The target is an RNase H type-1 domain-containing protein from cotton (Gossypium), possibly a single domain of it. The site combines the face of a helix with neighbouring strands and the end of the chain.

Target sequence: MDTLVFHAKMRALLWGRAAFEECRFHERLWWFFPYKCCLSNSDSGGWCFPPHGWLKFNVSGIAFEGAWGGGGVLRDEDGIVRALFSGPFDVGDSESTKSGAIITALDIFIEIGWNGSVSLIIEIGSREVFSWILEKSRRHWLHQVIFADLEQRWSRVGELSFSVAEANGNEMEDSLAIAGMNRTCMFKAWW

The starting design is a 63-residue minibinder: PSLRELIEELARSDDEQIRRAGQVILDAYEVAERLGSRGENLRRSVEAVARQLARIRDERRRQ

Its second and third helices lie against the target's Val81, Met172, Arg183, Phe187 and Trp191, among others. All structures here are predicted, and the binding outcomes are computed from them rather than measured. Each variant edits the binder and is compared with the reference, the best design so far.

Val49 rests on target Val81 and Met172, and Leu53 on target Trp191. What is the binding outcome of Val49Trp/Leu53Gly?

Result: Predicted binding is greatly impaired. No reliable pose emerges. Tryptophan may crowd the site, while glycine removes a hydrophobic contact and may loosen the helix.

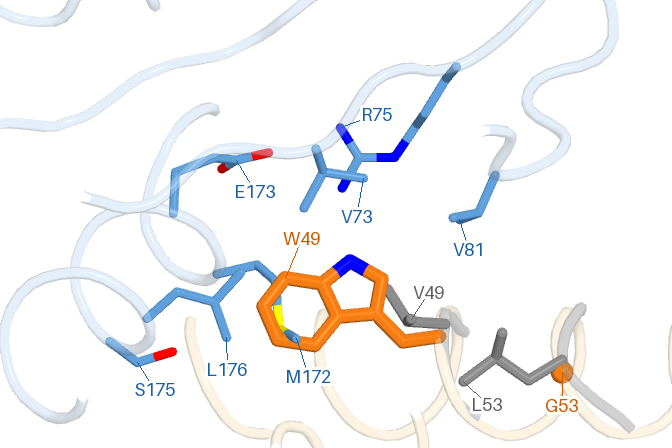
Val49Trp/Leu53Gly overlaid on the reference pose near target Val81 and Met172, with old side chains gray, new ones orange and target residues blue. Only one of the repeated predictions is pictured each time, with dashes for its possible hydrogen bonds; some don't hold up in repeat predictions, and the text doesn't count them.

Val24 lies against target Arg183 and Phe187, and Ser45 grazes target Met172. How would a binder carrying Val24Asn/Ser45Arg fare?

Result: Likely far worse than the reference, in this prediction. Its placement is uncertain. A polar amide may suit the aromatic patch poorly, or arginine may be too large.

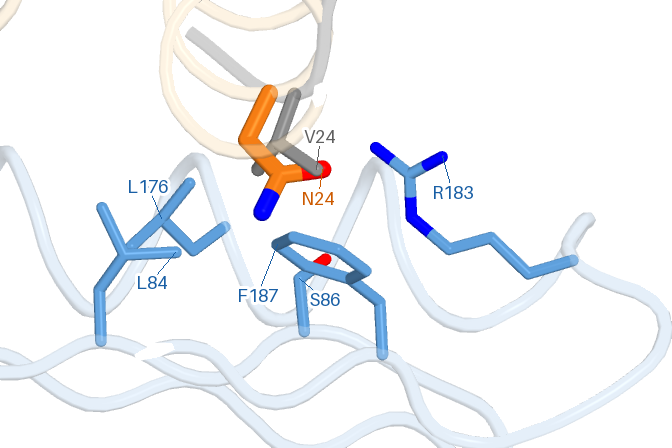
Val24Asn overlaid on the reference pose near target Arg183 and Phe187.

Would Val49Ala, at the contact with target Val81 and Met172, be expected to raise or lower binding?

Result: Lower it sharply, most likely. The model finds no convincing pose, suggesting that alanine is too small to fill this hydrophobic space.

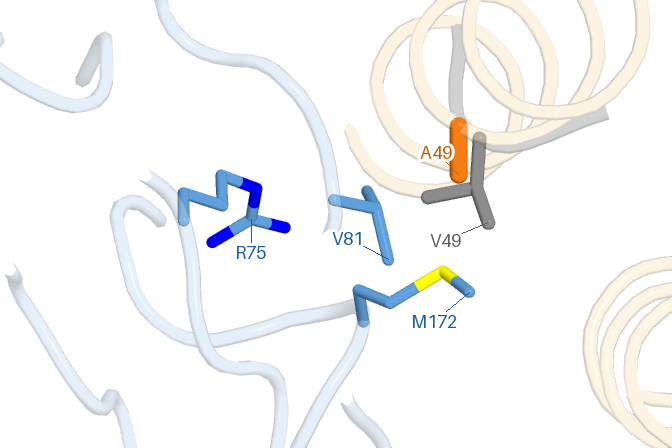
Val49Ala near target Val81 and Met172.

Val24 meets target Arg183 and Phe187, while Arg60 just brushes target Trp191. What comes of Val24Glu/Arg60Ala?

Result: Modelled binding is severely impaired, with no dependable pose. Burying a charge against Phe187 could be costly, though losing Arg60 may also matter.

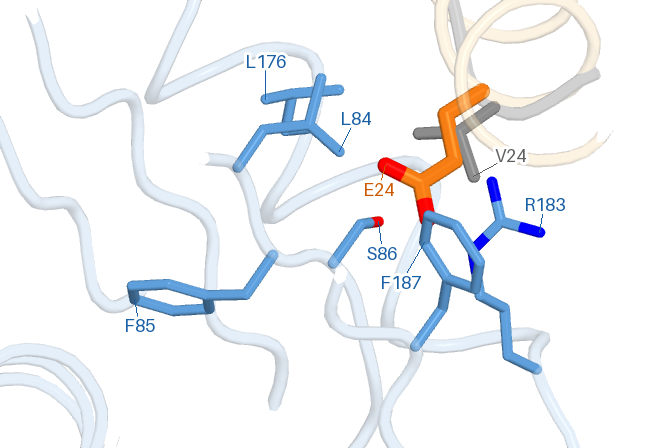
Val24Glu overlaid on the reference pose near target Arg183 and Phe187.

Gln17 hydrogen-bonds to the backbone of target Trp190, and Asp27 touches target Ala179 and forms a salt bridge with target Arg183. How would Gln17Asp/Asp27Glu fare?

Result: Far worse than the reference, by prediction. The binder cannot be placed with confidence. Aspartate lacks glutamine's reach and hydrogen-bond donor, and the longer glutamate may sit differently.

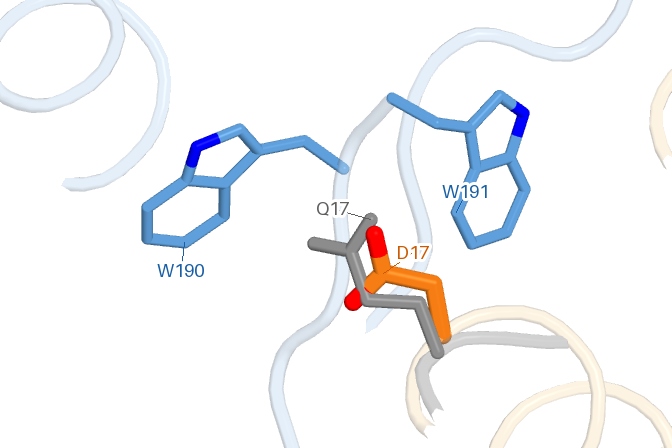
Gln17Asp overlaid on the reference pose near target Trp190 and Trp191.

Both Val24 and Asp27 contact target Arg183. Would Val24Asn/Asp27Thr raise or lower binding?

Result: It is expected to lower it greatly. The pose is again unresolved. Threonine cannot keep the salt bridge, and every polar replacement of Val24 has accompanied a large loss, though never as a lone edit.

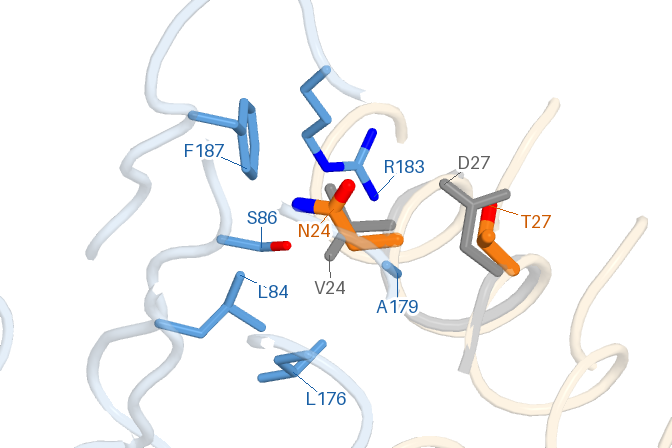
Val24Asn/Asp27Thr overlaid on the reference pose near target Ala179, Arg183 and Phe187.

Arg60 makes only glancing contact with target Trp191. What is the outcome of Arg60Tyr?

Result: Computed binding is much weaker, and no trustworthy pose appears. So slight a contact does not explain this, but it cautions against blaming Val24Glu alone for the earlier loss with Arg60Ala.

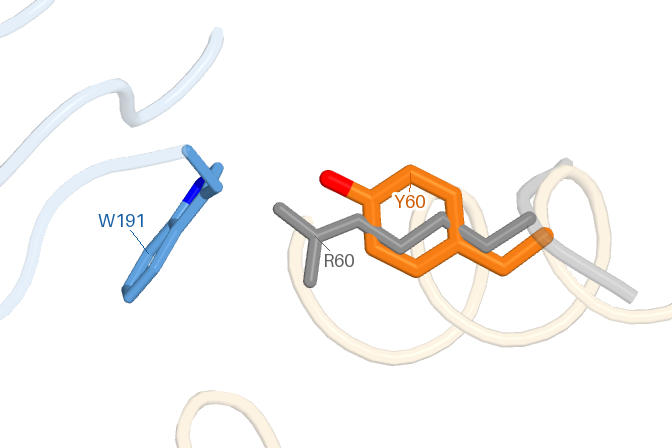
Arg60Tyr overlaid on the reference pose near target Trp191.

Ala28 sits against target Met172. How would the binder fare with Ala28Gly?

Result: Worse than the reference, the prediction suggests. The docking becomes uncertain. Glycine gives up the methyl group's contact and may make the helix more flexible.

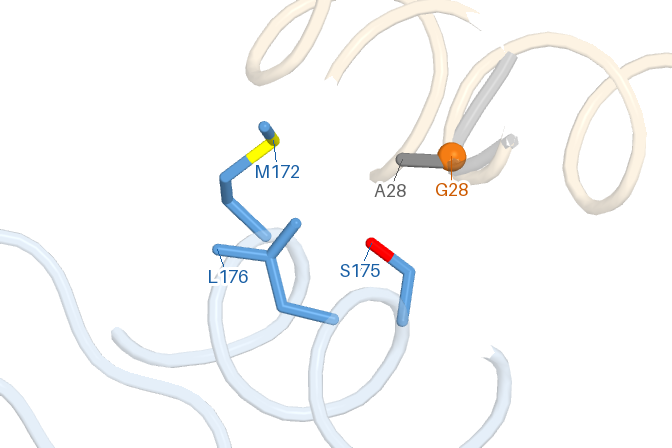
Ala28Gly overlaid on the reference pose near target Met172 and Ser175.

Arg20 leans on target Phe187. Would Arg20Glu raise or lower binding?

Result: It is predicted to raise it greatly, and becomes the reference. Glu20 keeps the Phe187 contact and takes over from Asp27 in pairing with target Arg183. Binder Val24 and Ser45 gain contacts, while Gln17 and Ala21 lose some. Opposite charges suit each other, but amid this rearrangement the gain cannot be pinned on the new bridge.

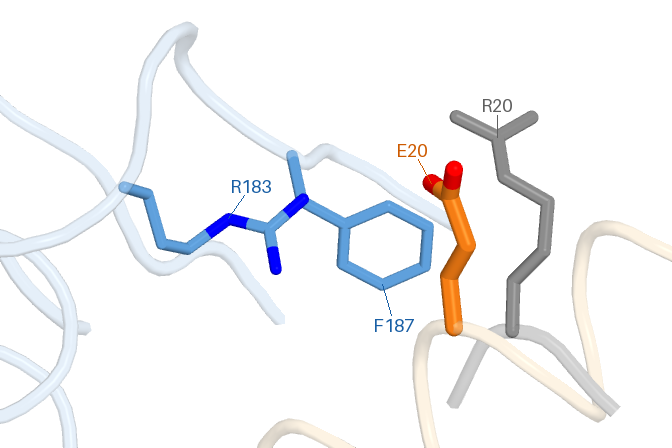
Arg20Glu near target Arg183 and Phe187.

Leu42 touches target Glu171 and Met172, and Ile56 touches target Trp191. What comes of Leu42Asp/Ile56Phe?

Result: Predicted binding is strongly impaired. Phe56 still meets Trp191. Asp42 hydrogen-bonds to the Met172 backbone but puts a negative charge beside Glu171, a plausible penalty, although the edits are not separated.

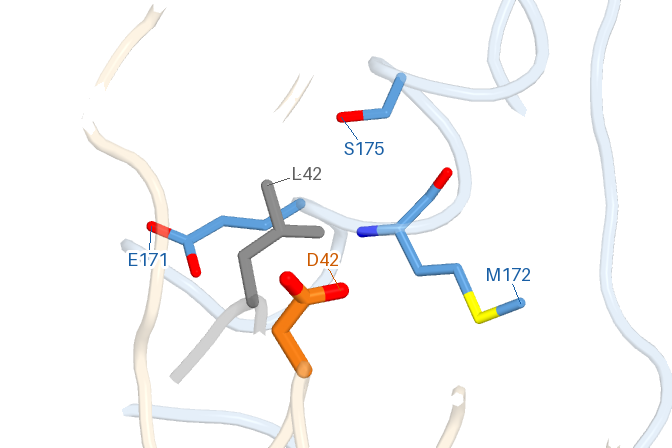
Leu42Asp near target Glu171 and Met172.

Pro1 has no lasting target contact, and Ala28 rests on target Met172. How would Pro1Met/Ala28Ser fare?

Result: Better than the reference in the model, so both edits are kept. Met1 stays clear of the target, while Ser28 retains the Met172 contact and hydrogen-bonds to target Ser175. A small hydroxyl-bearing side chain may suit this partly polar spot, though neither edit is tested alone.

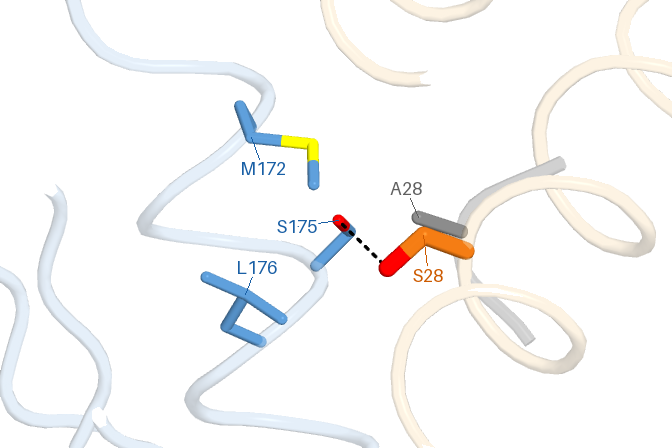
Ala28Ser near target Met172 and Ser175.

Neither Val31 nor Leu35 touches the target consistently. Would Val31Glu/Leu35Arg raise or lower binding?

Result: Raise it, according to the prediction, and the pair joins the reference. Both new side chains reach target Ile178, perhaps extending the interface with their carbon stems while their charges stay in water. Binder Ser28 trades its hydrogen bond for packing against target Ser175 and Leu176.

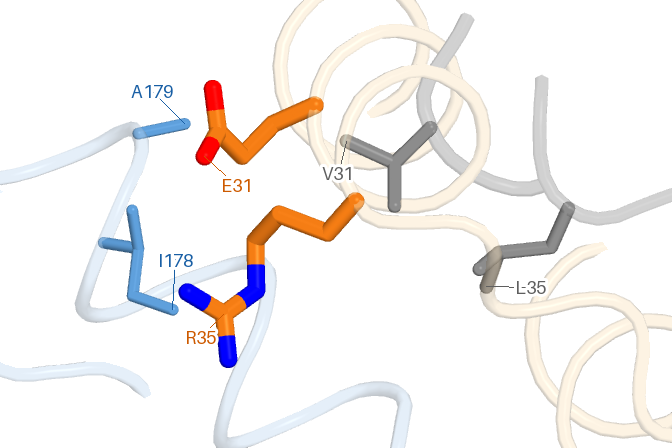
Val31Glu/Leu35Arg near target Ile178 and Ala179.

Ala21 now lies against target Phe187. What is the outcome of Ala21Arg?

Result: Computed binding is greatly impaired. Arg21 also reaches target Ala189, Trp191 and the Trp190 backbone, but binder Gln17 loses its hold on Ala189. The added bulk may disturb a close fit.

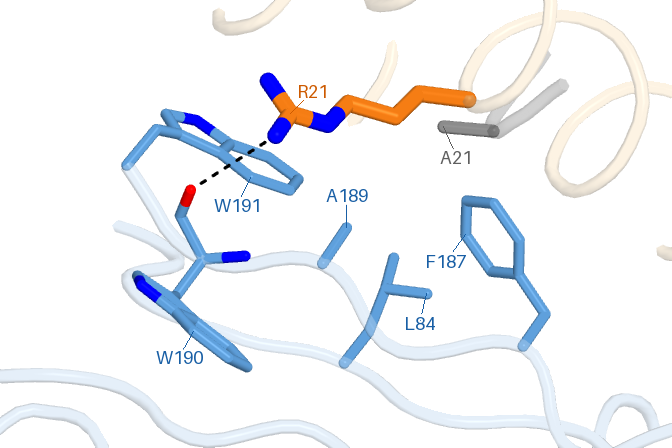
Ala21Arg near target Phe187, Ala189 and Trp191.

Ile25 packs against target Met172. How would a binder with Ile25Tyr fare?

Result: Far worse than the reference, as modelled. Tyr25 adds target Leu84 and Leu176, yet binder Val24, Val46 and Val49 each lose a contact. The ring probably wedges its neighbours away from the target.

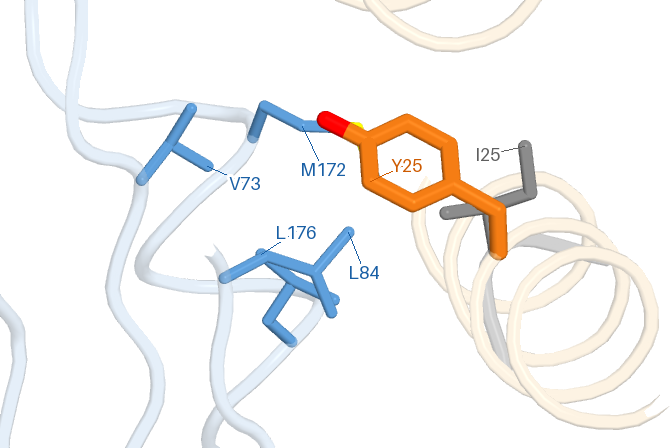
Ile25Tyr near target Leu84, Met172 and Leu176.

Glu20 pairs with target Arg183 and touches target Phe187. Would Glu20Ile raise or lower binding?

Result: Neither; predicted binding is about unchanged, and Glu20 stays. Ile20 keeps only the Phe187 contact, so the salt bridge appears dispensable here.

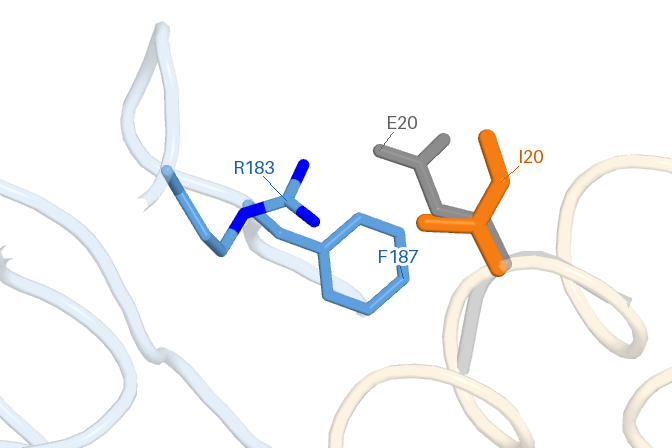
Glu20Ile near target Arg183 and Phe187.

Glu20 bridges to target Arg183, while Arg55 sits near the like charge of target Arg82. What comes of Glu20Arg/Arg55Ile?

Result: Modelled binding is much weaker. Arg20 touches Phe187 without the bridge, and Ile55 has no stable target contact. The pose shifts and binder Glu31 leaves target Ile178. Removing an apparent repulsion evidently does not guarantee a gain.

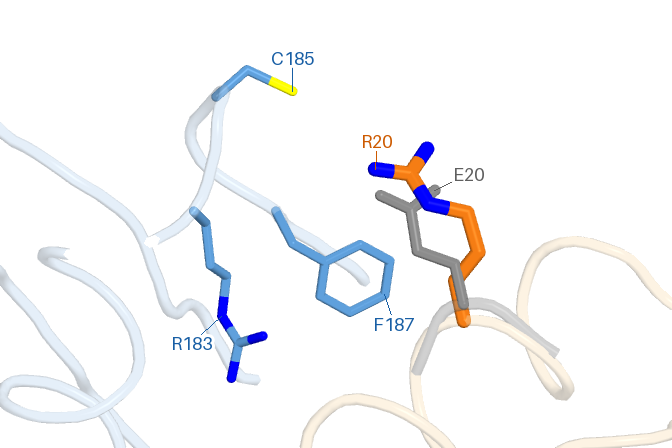
Glu20Arg near target Arg183 and Phe187.

Ala21 contacts target Phe187, and Ala32 skims target Ser175. How would Ala21Met/Ala32Leu fare?

Result: Far worse than the reference, by computation. Leu32 makes no lasting target contact. Met21 spreads onto target Ala189 and Trp191, and binder Gln17 again loses Ala189. The resemblance to Ala21Arg suggests crowding, though Leu32 may contribute.

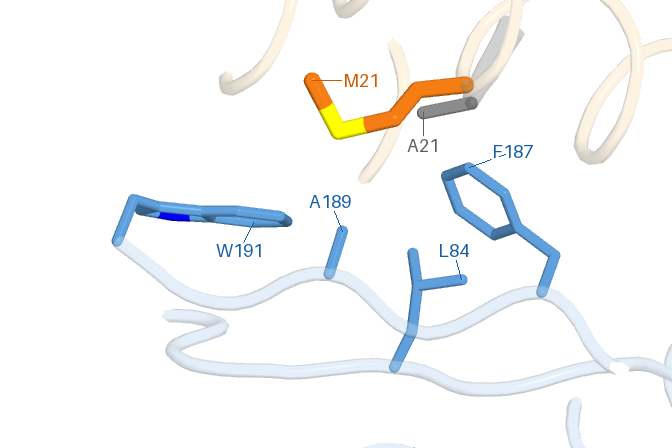
Ala21Met near target Phe187, Ala189 and Trp191.

Would Glu20Arg alone, replacing the glutamate that meets target Arg183 and Phe187, raise or lower binding?

Result: Neither; binding is expected to stay about level, and the reference stands. Arg20 keeps Phe187, and binder Asp27 resumes pairing with Arg183, perhaps compensating. Charge at position 20 therefore matters little in this background, and the loss with Glu20Arg/Arg55Ile points to Arg55Ile, alone or in combination.

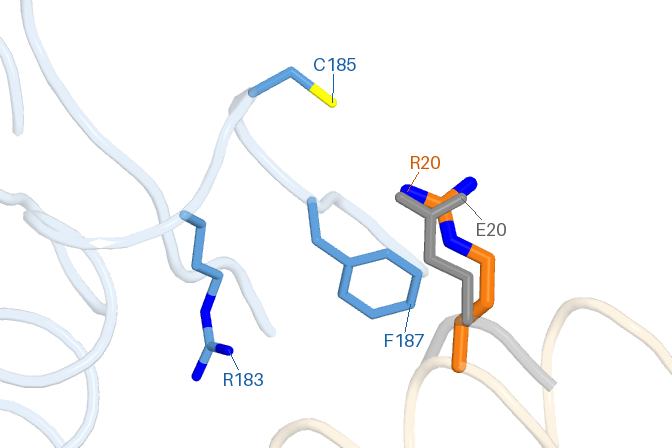
Glu20Arg near target Arg183, Cys185 and Phe187.

The best design overall carries Pro1Met/Arg20Glu/Ala28Ser/Val31Glu/Leu35Arg. It has a confidently modelled interface and is predicted to bind far better than the start.

Final sequence: MSLRELIEELARSDDEQIREAGQVILDSYEEAERRGSRGENLRRSVEAVARQLARIRDERRRQ

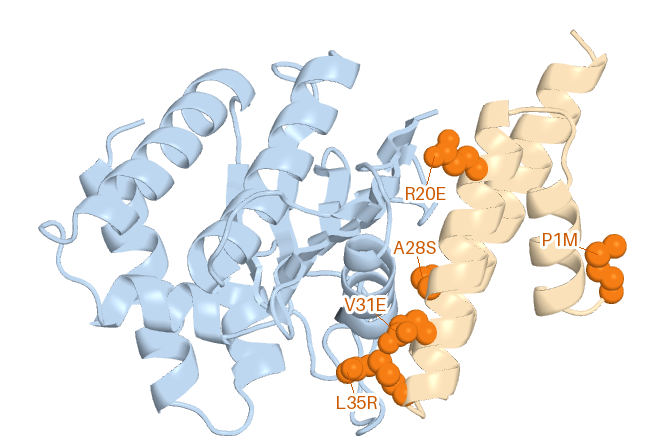
The final complex, with the target pale blue, the binder pale orange and the side chains that differ from the start as orange spheres.

For this target, the predictions favor a snug hydrophobic centre. Binder Ile25, Leu42, Val46 and Val49 surround target Met172, Ala21 and Val24 cover target Phe187, and Leu53 and Ile56 meet target Trp191. Medium aliphatic side chains suit these positions, except 21, which appears to need a small one.

Around that centre, they favor a small side chain such as serine at binder position 28, and the long, charged Glu31 and Arg35 together over target Ile178. Binder Gln17 and Gln52 supply hydrogen bonds to target Trp191 and the Val81 backbone. Glutamate at binder position 20 helps greatly at first, but isoleucine and arginine do about as well in the final background.

The predictions disfavor bulk at binder positions 21 and 25, alanine at 49, glycine at 28 and tyrosine at 60. Less certainly, since these edits come in pairs, they argue against polar residues at 24, an acid facing target Glu171, and replacing binder Arg55. Extra contacts from one enlarged side chain seem to offer little when its neighbours lose theirs.